Scientist: A phenylalanine in a loop marks this site on the target, a Lachnospiraceae transcriptional regulatory protein, C-terminal domain protein. The binder is a nanobody, numbered sequentially rather than by an antibody scheme.

The target sequence is: MVLKRNPEERYMVGELTLYPDRKQVFTGKTEISLTAKEYQLLEYLMRNQGQVLTKENILETIWGVDGQFVVDNTVSVTINRLRRKIEPDGERQGYIQNVFGLGYRIGEKER

The starting nanobody is: EVQLVESGGGLVQAGGFLRLSCELRGSISGPVVDAWFRQAPGKEREFVAGMLSSGFYAEFVKGRFTISRDNAKSTVYLQMSSLKPEDTAIYFCARFRLDPSGGIISLSDYWGRGTQVTVSS

Predicted structure:
Amino acid sequence: MVLKRNPEERYMVGELTLYPDRKQVFTGKTEISLTAKEYQLLEYLMRNQGQVLTKENILETIWGVDGQFVVDNTVSVTINRLRRKIEPDGERQGYIQNVFGLGYRIGEKER
Amino acid sequence: EVQLVESGGGLVQAGGFLRLSCELRGSISGPVVDAWFRQAPGKEREFVAGMLSSGFYAEFVKGRFTISRDNAKSTVYLQMSSLKPEDTAIYFCARFRLDPSGGIISLSDYWGRGTQVTVSS
Repeated sequence: MVLKRNPEERYMVGELTLYPDRKQVFTGKTEISLTAKEYQLLEYLMRNQGQVLTKENILETIWGVDGQFVVDNTVSVTINRLRRKIEPDGERQGYIQNVFGLGYRIGEKER
Repeated sequence: EVQLVESGGGLVQAGGFLRLSCELRGSISGPVVDAWFRQAPGKEREFVAGMLSSGFYAEFVKGRFTISRDNAKSTVYLQMSSLKPEDTAIYFCARFRLDPSGGIISLSDYWGRGTQVTVSS
């Protein structure tokens, strides 16, 4: 009996690659170590690449029931920690973009 | 055709109150997020408040503003209190359609023309 595996599911933005089955993230060939919340946030963004996810949706999706016990700036702090780990060194807008303070989206860097 | 119409802006003294209204004329299919933004002269447009299952706010609001929705009137309100001169801006309402994953389909869809709020000291 020969079973053909489906190609492994992955999400890509620029040099960033996320493998949800393995819960692993790479920039190029280098694996990036993320906390559980950072990984969950990145996966949510990458599954919805190019779409603005509101801070309320992020809080509910990632923190769910526990969201009532976190501080008001939890989403922004987690976003900043994630950026420091996945973004190329730079002072330019990276992969994760703040959209008017409404929410965040992930996409390729502007020029 | 869809139109969002803001009202309730004006001149108010510091510490005062205003209630902004945003009436939907027409209909929008599917779930939406309602939002208020503002833009002061020479500054970028910034998020103020949004309404999904509950209200959520920019950090600068610090409990001074409350967003609410009256579905029977197709109207969203922004109740503003403890107004400061820094709150002086044109306030815009918006409604963005959501896909099933909770993502905003387009940020260019539905915007009002804005209403001026001026807070004097």

How do they meet?

Colleague: All structures and binding effects here are predictions, and none is measured. That phenylalanine, target Phe100, touches binder Phe37 and shares a backbone hydrogen bond with binder Phe47. CDR2 lies against target Glu56, while CDR3 runs along target Val52. Each mutant is compared with the parent, the best design so far.

Scientist: What does G103E do in CDR3?

Colleague: The glycine only grazes target Gln51, Val52 and Leu53. With glutamate, the modelled interaction gets much weaker. No reliable pose emerges, perhaps because there is little room for a side chain.

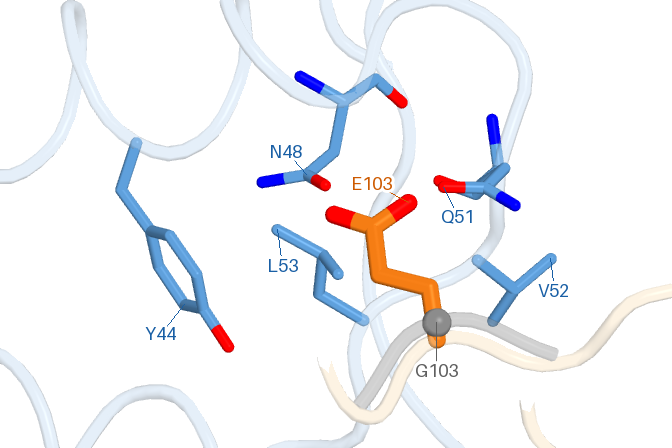
G103E overlaid on the parent's pose near target Tyr44, Asn48 and Gln51, with the old residue gray, the new one orange and the target blue. Here and below, any dashes link polar atoms that lie close in one sampled model; the description keeps to bonds found in a majority of the models.

Scientist: And F96K, also in CDR3?

Colleague: The phenylalanine rests on target Leu102. The predicted effect is strongly negative, and the binder's placement becomes uncertain. A charged lysine probably suits that hydrophobic neighbour poorly.

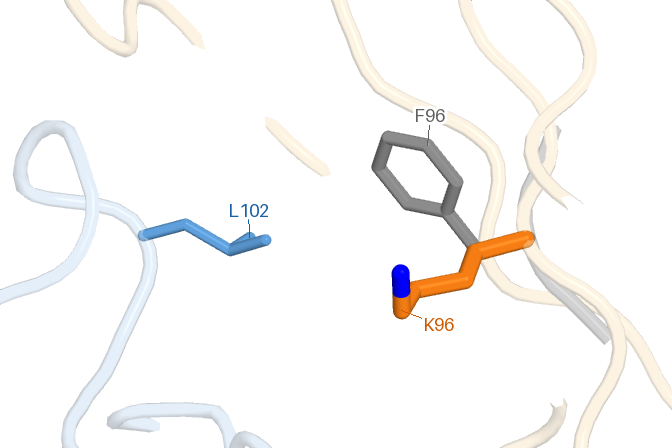
F96K overlaid on the parent's pose beside target Leu102.

Scientist: What about F96Y with L107I?

Colleague: In CDR3, Phe96 touches target Leu102 and Leu107 touches target Val52. This mutant is expected to be a far weaker binder, with no dependable pose. Both replacements are conservative, which suggests a close fit, but neither can be blamed alone.

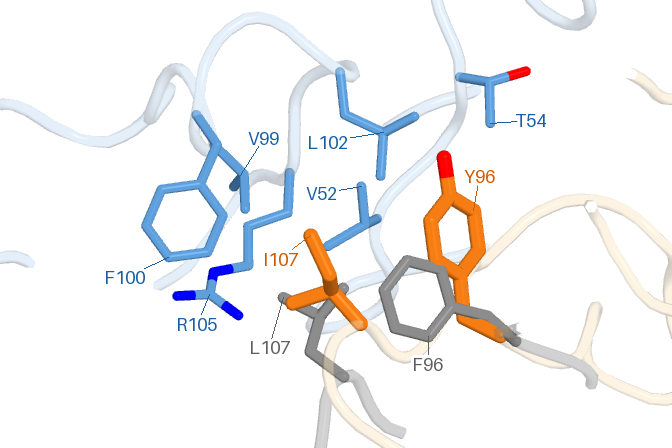
F96Y and L107I overlaid on the parent's pose near target Val52, Phe100 and Leu102.

Scientist: How does D99N fare?

Colleague: This CDR3 aspartate hydrogen-bonds to target Gln51. The modelled interaction gets stronger, and the mutant becomes the parent. Asparagine keeps that bond, so a neutral amide may simply be less costly to bury than a charge.

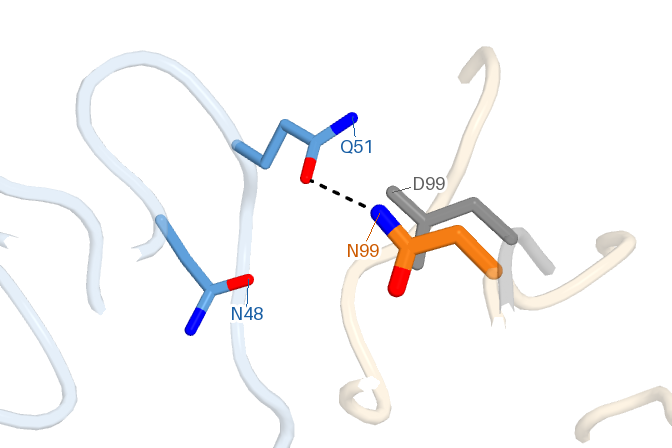
D99N with target Asn48 and Gln51.

Scientist: What happens with S53L in CDR2?

Colleague: The serine makes only slight contact with target Glu56 and Glu60. The predicted effect is negative. Leucine gains a backbone hydrogen bond to target Glu56, so the contacts do not explain the decline.

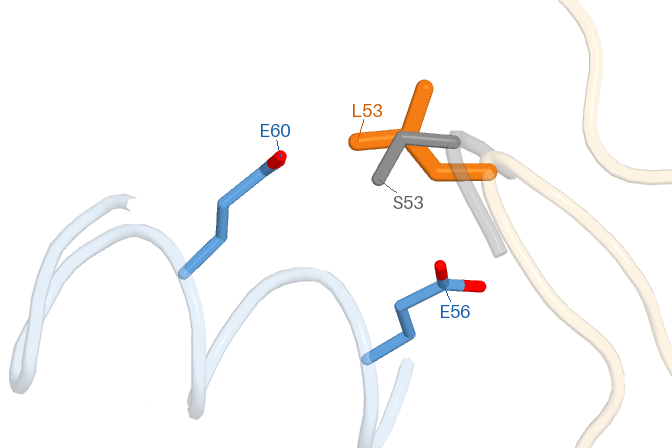
S53L with target Glu56 and Glu60.

Scientist: And F56I together with L98Y?

Colleague: Phe56 in CDR2 lies against target Thr54, Lys55, Glu56 and Leu102, while Leu98 in CDR3 just brushes target Asn57. A much weaker binder is expected, and no convincing pose appears. Losing the broad ring could be responsible, though the added tyrosine could be too.

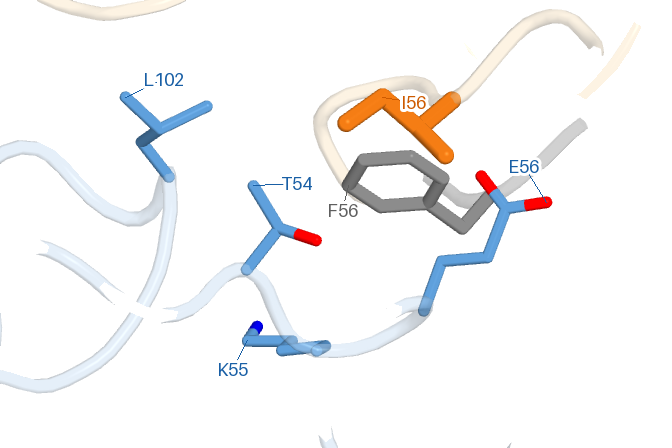
F56I with target Thr54, Lys55, Glu56 and Leu102.

Scientist: What does V33L do in CDR1?

Colleague: The valine sits against target Thr54. Here the predicted effect is positive, and the replacement is carried forward. The longer leucine reaches target Leu102, plausibly improving the hydrophobic fit.

Other contacts shift too. Binder Trp111 now meets target Phe100, and binder Glu59 approaches the similarly charged target Asp72. Binder Leu52 leaves target Asn57, binder Phe96 leaves target Leu102, and binder Ser54 loses its hydrogen bond to target Glu56. The gain may reflect this whole rearrangement.

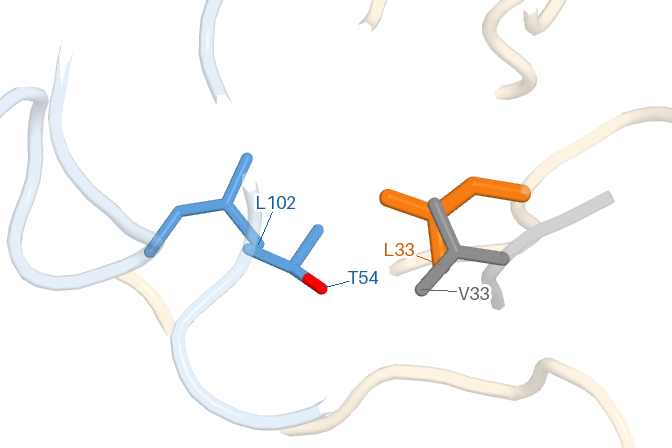
V33L with target Thr54 and Leu102.

Scientist: What about S101D with I105Y, both in CDR3?

Colleague: In the parent, the serine has a backbone hydrogen bond to target Tyr44, and the isoleucine skims target Gln51. The modelled interaction gets stronger, so both replacements join the parent.

The aspartate keeps the backbone bond, nestles against target Tyr44 and Asn48, hydrogen-bonds to that asparagine and forms a salt bridge with target Arg47. The new tyrosine still only skims target Gln51. Charge pairing is a plausible explanation, although the two replacements are not assessed separately.

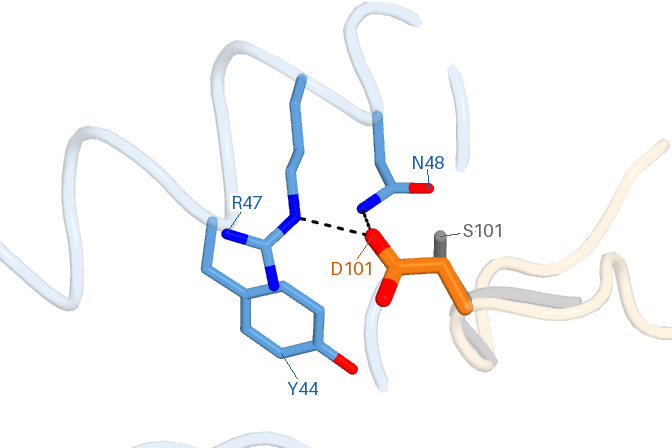
S101D with target Tyr44, Arg47 and Asn48.

Scientist: How does L107Y fare?

Colleague: The leucine contacts target Val52. This replacement has a large negative predicted effect. Tyrosine touches target Val52, Val99 and Phe100, while binder Phe56 comes away from target Leu102. Despite its extra contacts, the bulky ring may disturb how the surfaces fit.

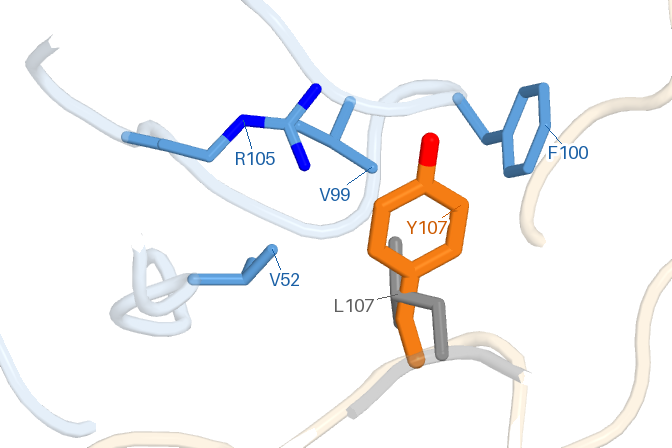
L107Y with target Val52, Val99, Phe100 and Arg105.

Scientist: And G103N?

Colleague: The glycine now lightly touches target Asn48, Gln51, Val52 and Leu53. The mutant is expected to be a much weaker binder. Asparagine hydrogen-bonds to target Tyr44 and Asn57 and leans on target Leu53. However, binder Asn99 loses a hydrogen bond to target Asn48, binder Asp101 loses its backbone bond to target Tyr44, and binder Phe56 leaves target Thr54. As with glutamate, a side chain here seems to crowd the loop.

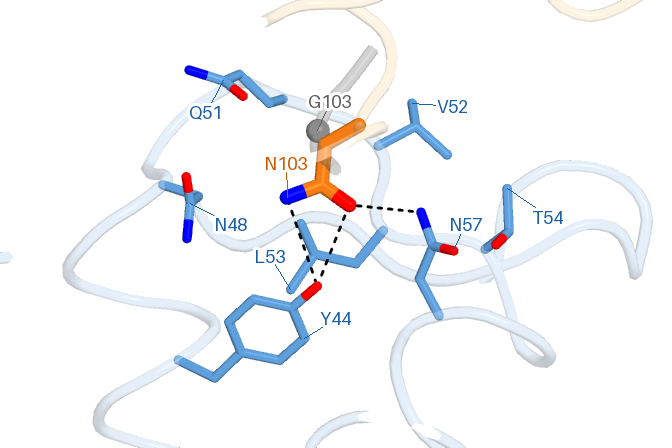
G103N with target Tyr44, Asn48, Leu53 and Asn57.

Scientist: What happens with N99P and I104V in CDR3?

Colleague: The asparagine hydrogen-bonds to target Asn48 and Gln51. The isoleucine presses against target Val52 and pairs with it backbone to backbone. The modelled interaction gets far weaker, leaving no trustworthy pose. Proline removes the amide and constrains the loop, while valine shortens a hydrophobic side chain. Either could matter.

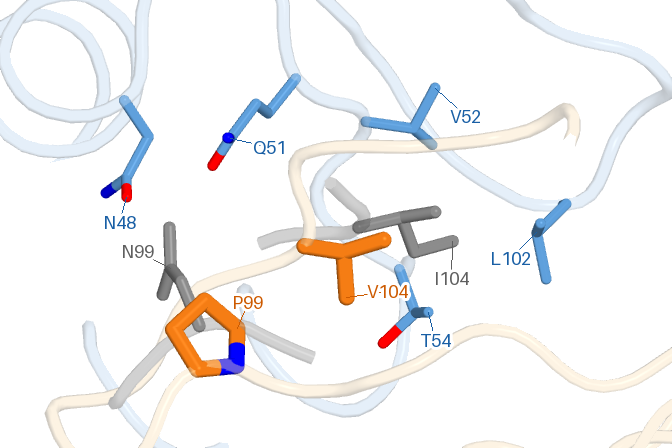
N99P and I104V overlaid on the parent's pose near target Asn48, Gln51 and Val52.

Scientist: What does L52Q do in CDR2?

Colleague: The leucine rests against target Glu56. Predicted binding is essentially unchanged, so the parent stays. Glutamine hydrogen-bonds to target Asn57 instead, apparently an even trade.

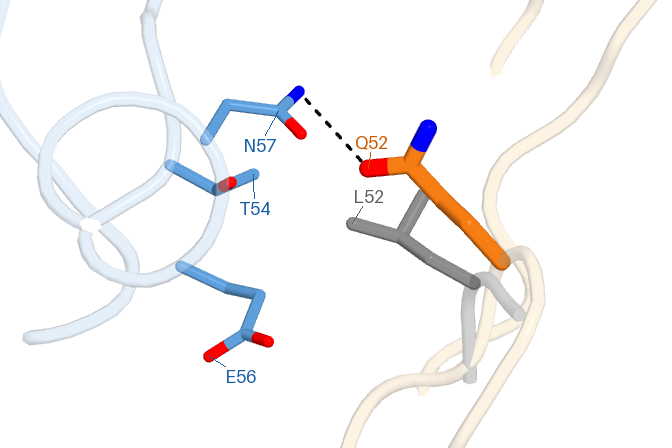
L52Q with target Thr54, Glu56 and Asn57.

Scientist: And E59R with G102N?

Colleague: Glu59 in CDR2 sits near the negative target Asp72, and Gly102 in CDR3 makes a backbone hydrogen bond to target Asn57. The predicted effect is strongly negative, with no well-defined pose. Arginine should relieve the repulsion, so the loop may need its glycine, but this pair cannot establish that.

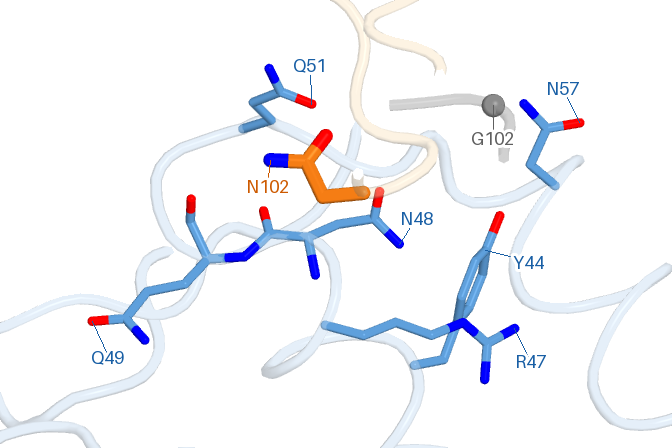
G102N overlaid on the parent's pose near target Tyr44, Asn48 and Asn57.

Scientist: What about N99Q with Y105S?

Colleague: The asparagine bonds to target Asn48 and Gln51, and the tyrosine hardly contacts target Gln51. A far weaker binder is expected, and its position is unresolved. The longer glutamine might misplace the amide, although losing the tyrosine might also unsettle CDR3.

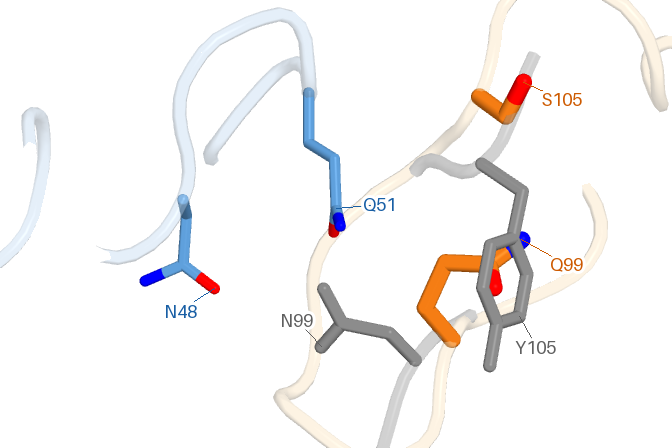
N99Q and Y105S with target Asn48 and Gln51.

Scientist: How does F56H fare?

Colleague: The phenylalanine spans target Thr54, Glu56 and Leu102. With histidine, the modelled interaction gets weaker. The new ring touches and hydrogen-bonds to target Glu56 alone, and binder Leu33 also leaves target Leu102. A smaller, more polar ring probably covers this patch less well.

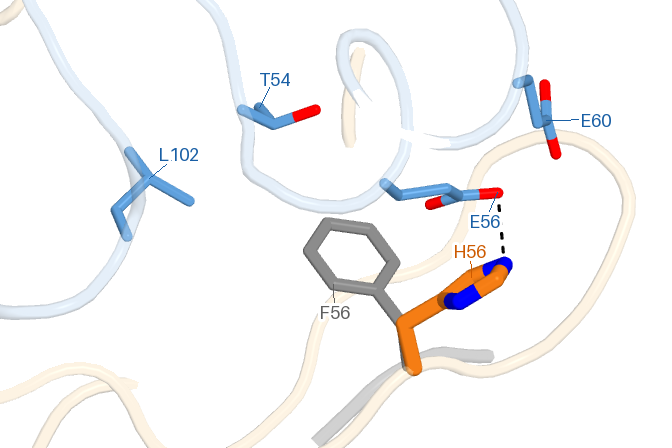
F56H with target Thr54, Glu56, Glu60 and Leu102.

Scientist: And L52S?

Colleague: The leucine again starts against target Glu56. The predicted effect is about neutral, and the parent is kept. Serine makes no lasting contact, and binder Leu33 and Phe56 both lose touch with target Leu102. The position seems tolerant, and losing those contacts need not be costly in itself.

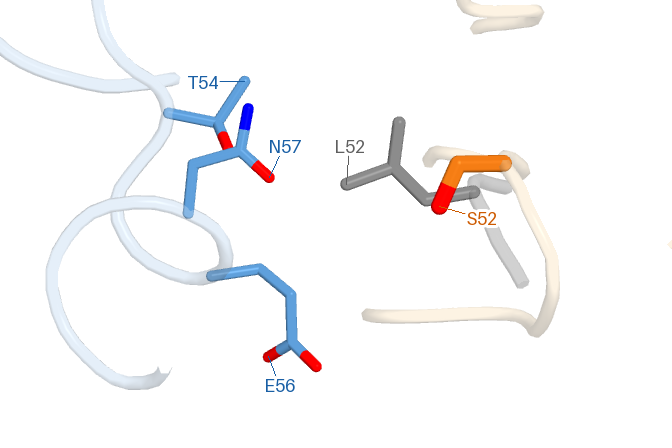
L52S with target Thr54, Glu56 and Asn57.

Scientist: Which design comes out best overall?

Colleague: The one carrying V33L, D99N, S101D and I105Y. It is expected to be a much stronger binder than the starting nanobody, and its interface is predicted with confidence.

Its sequence is: EVQLVESGGGLVQAGGFLRLSCELRGSISGPVLDAWFRQAPGKEREFVAGMLSSGFYAEFVKGRFTISRDNAKSTVYLQMSSLKPEDTAIYFCARFRLNPDGGIYSLSDYWGRGTQVTVSS

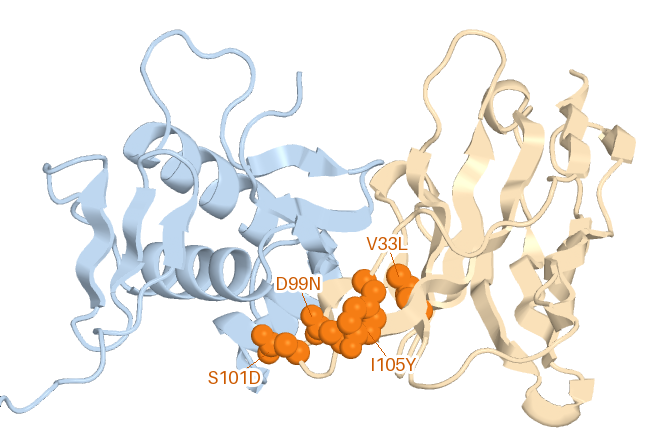
The whole final complex, with the target pale blue, the binder pale orange and the side chains changed by V33L, D99N, S101D and I105Y as orange spheres.

Scientist: So what does this target want from a binder?

Colleague: The predictions favor hydrophobic cover for the target's Phe100 and Leu102. Binder Phe37, Arg45 and Trp111 gather around the first, and binder Leu33, Phe37, Phe47 and Phe56 around the second. Binder Ile104 and Leu107 cover target Val52, while backbone bonds from binder Phe47 and Ile104 tie the chains together.

At the polar patch of target Tyr44, Arg47, Asn48 and Gln51, they favor a CDR3 with a short neutral amide at 99, glycine at 103, and probably an acid at 101 and glycine at 102. Binder position 52 tolerates polar substitutes.

In the binder, they argue against lysine at 96, leucine at 53, a bulky ring at 107 and anything as small or polar as histidine at 56. They also discourage adding a contact where it would displace the CDR3 hydrogen bonds already there.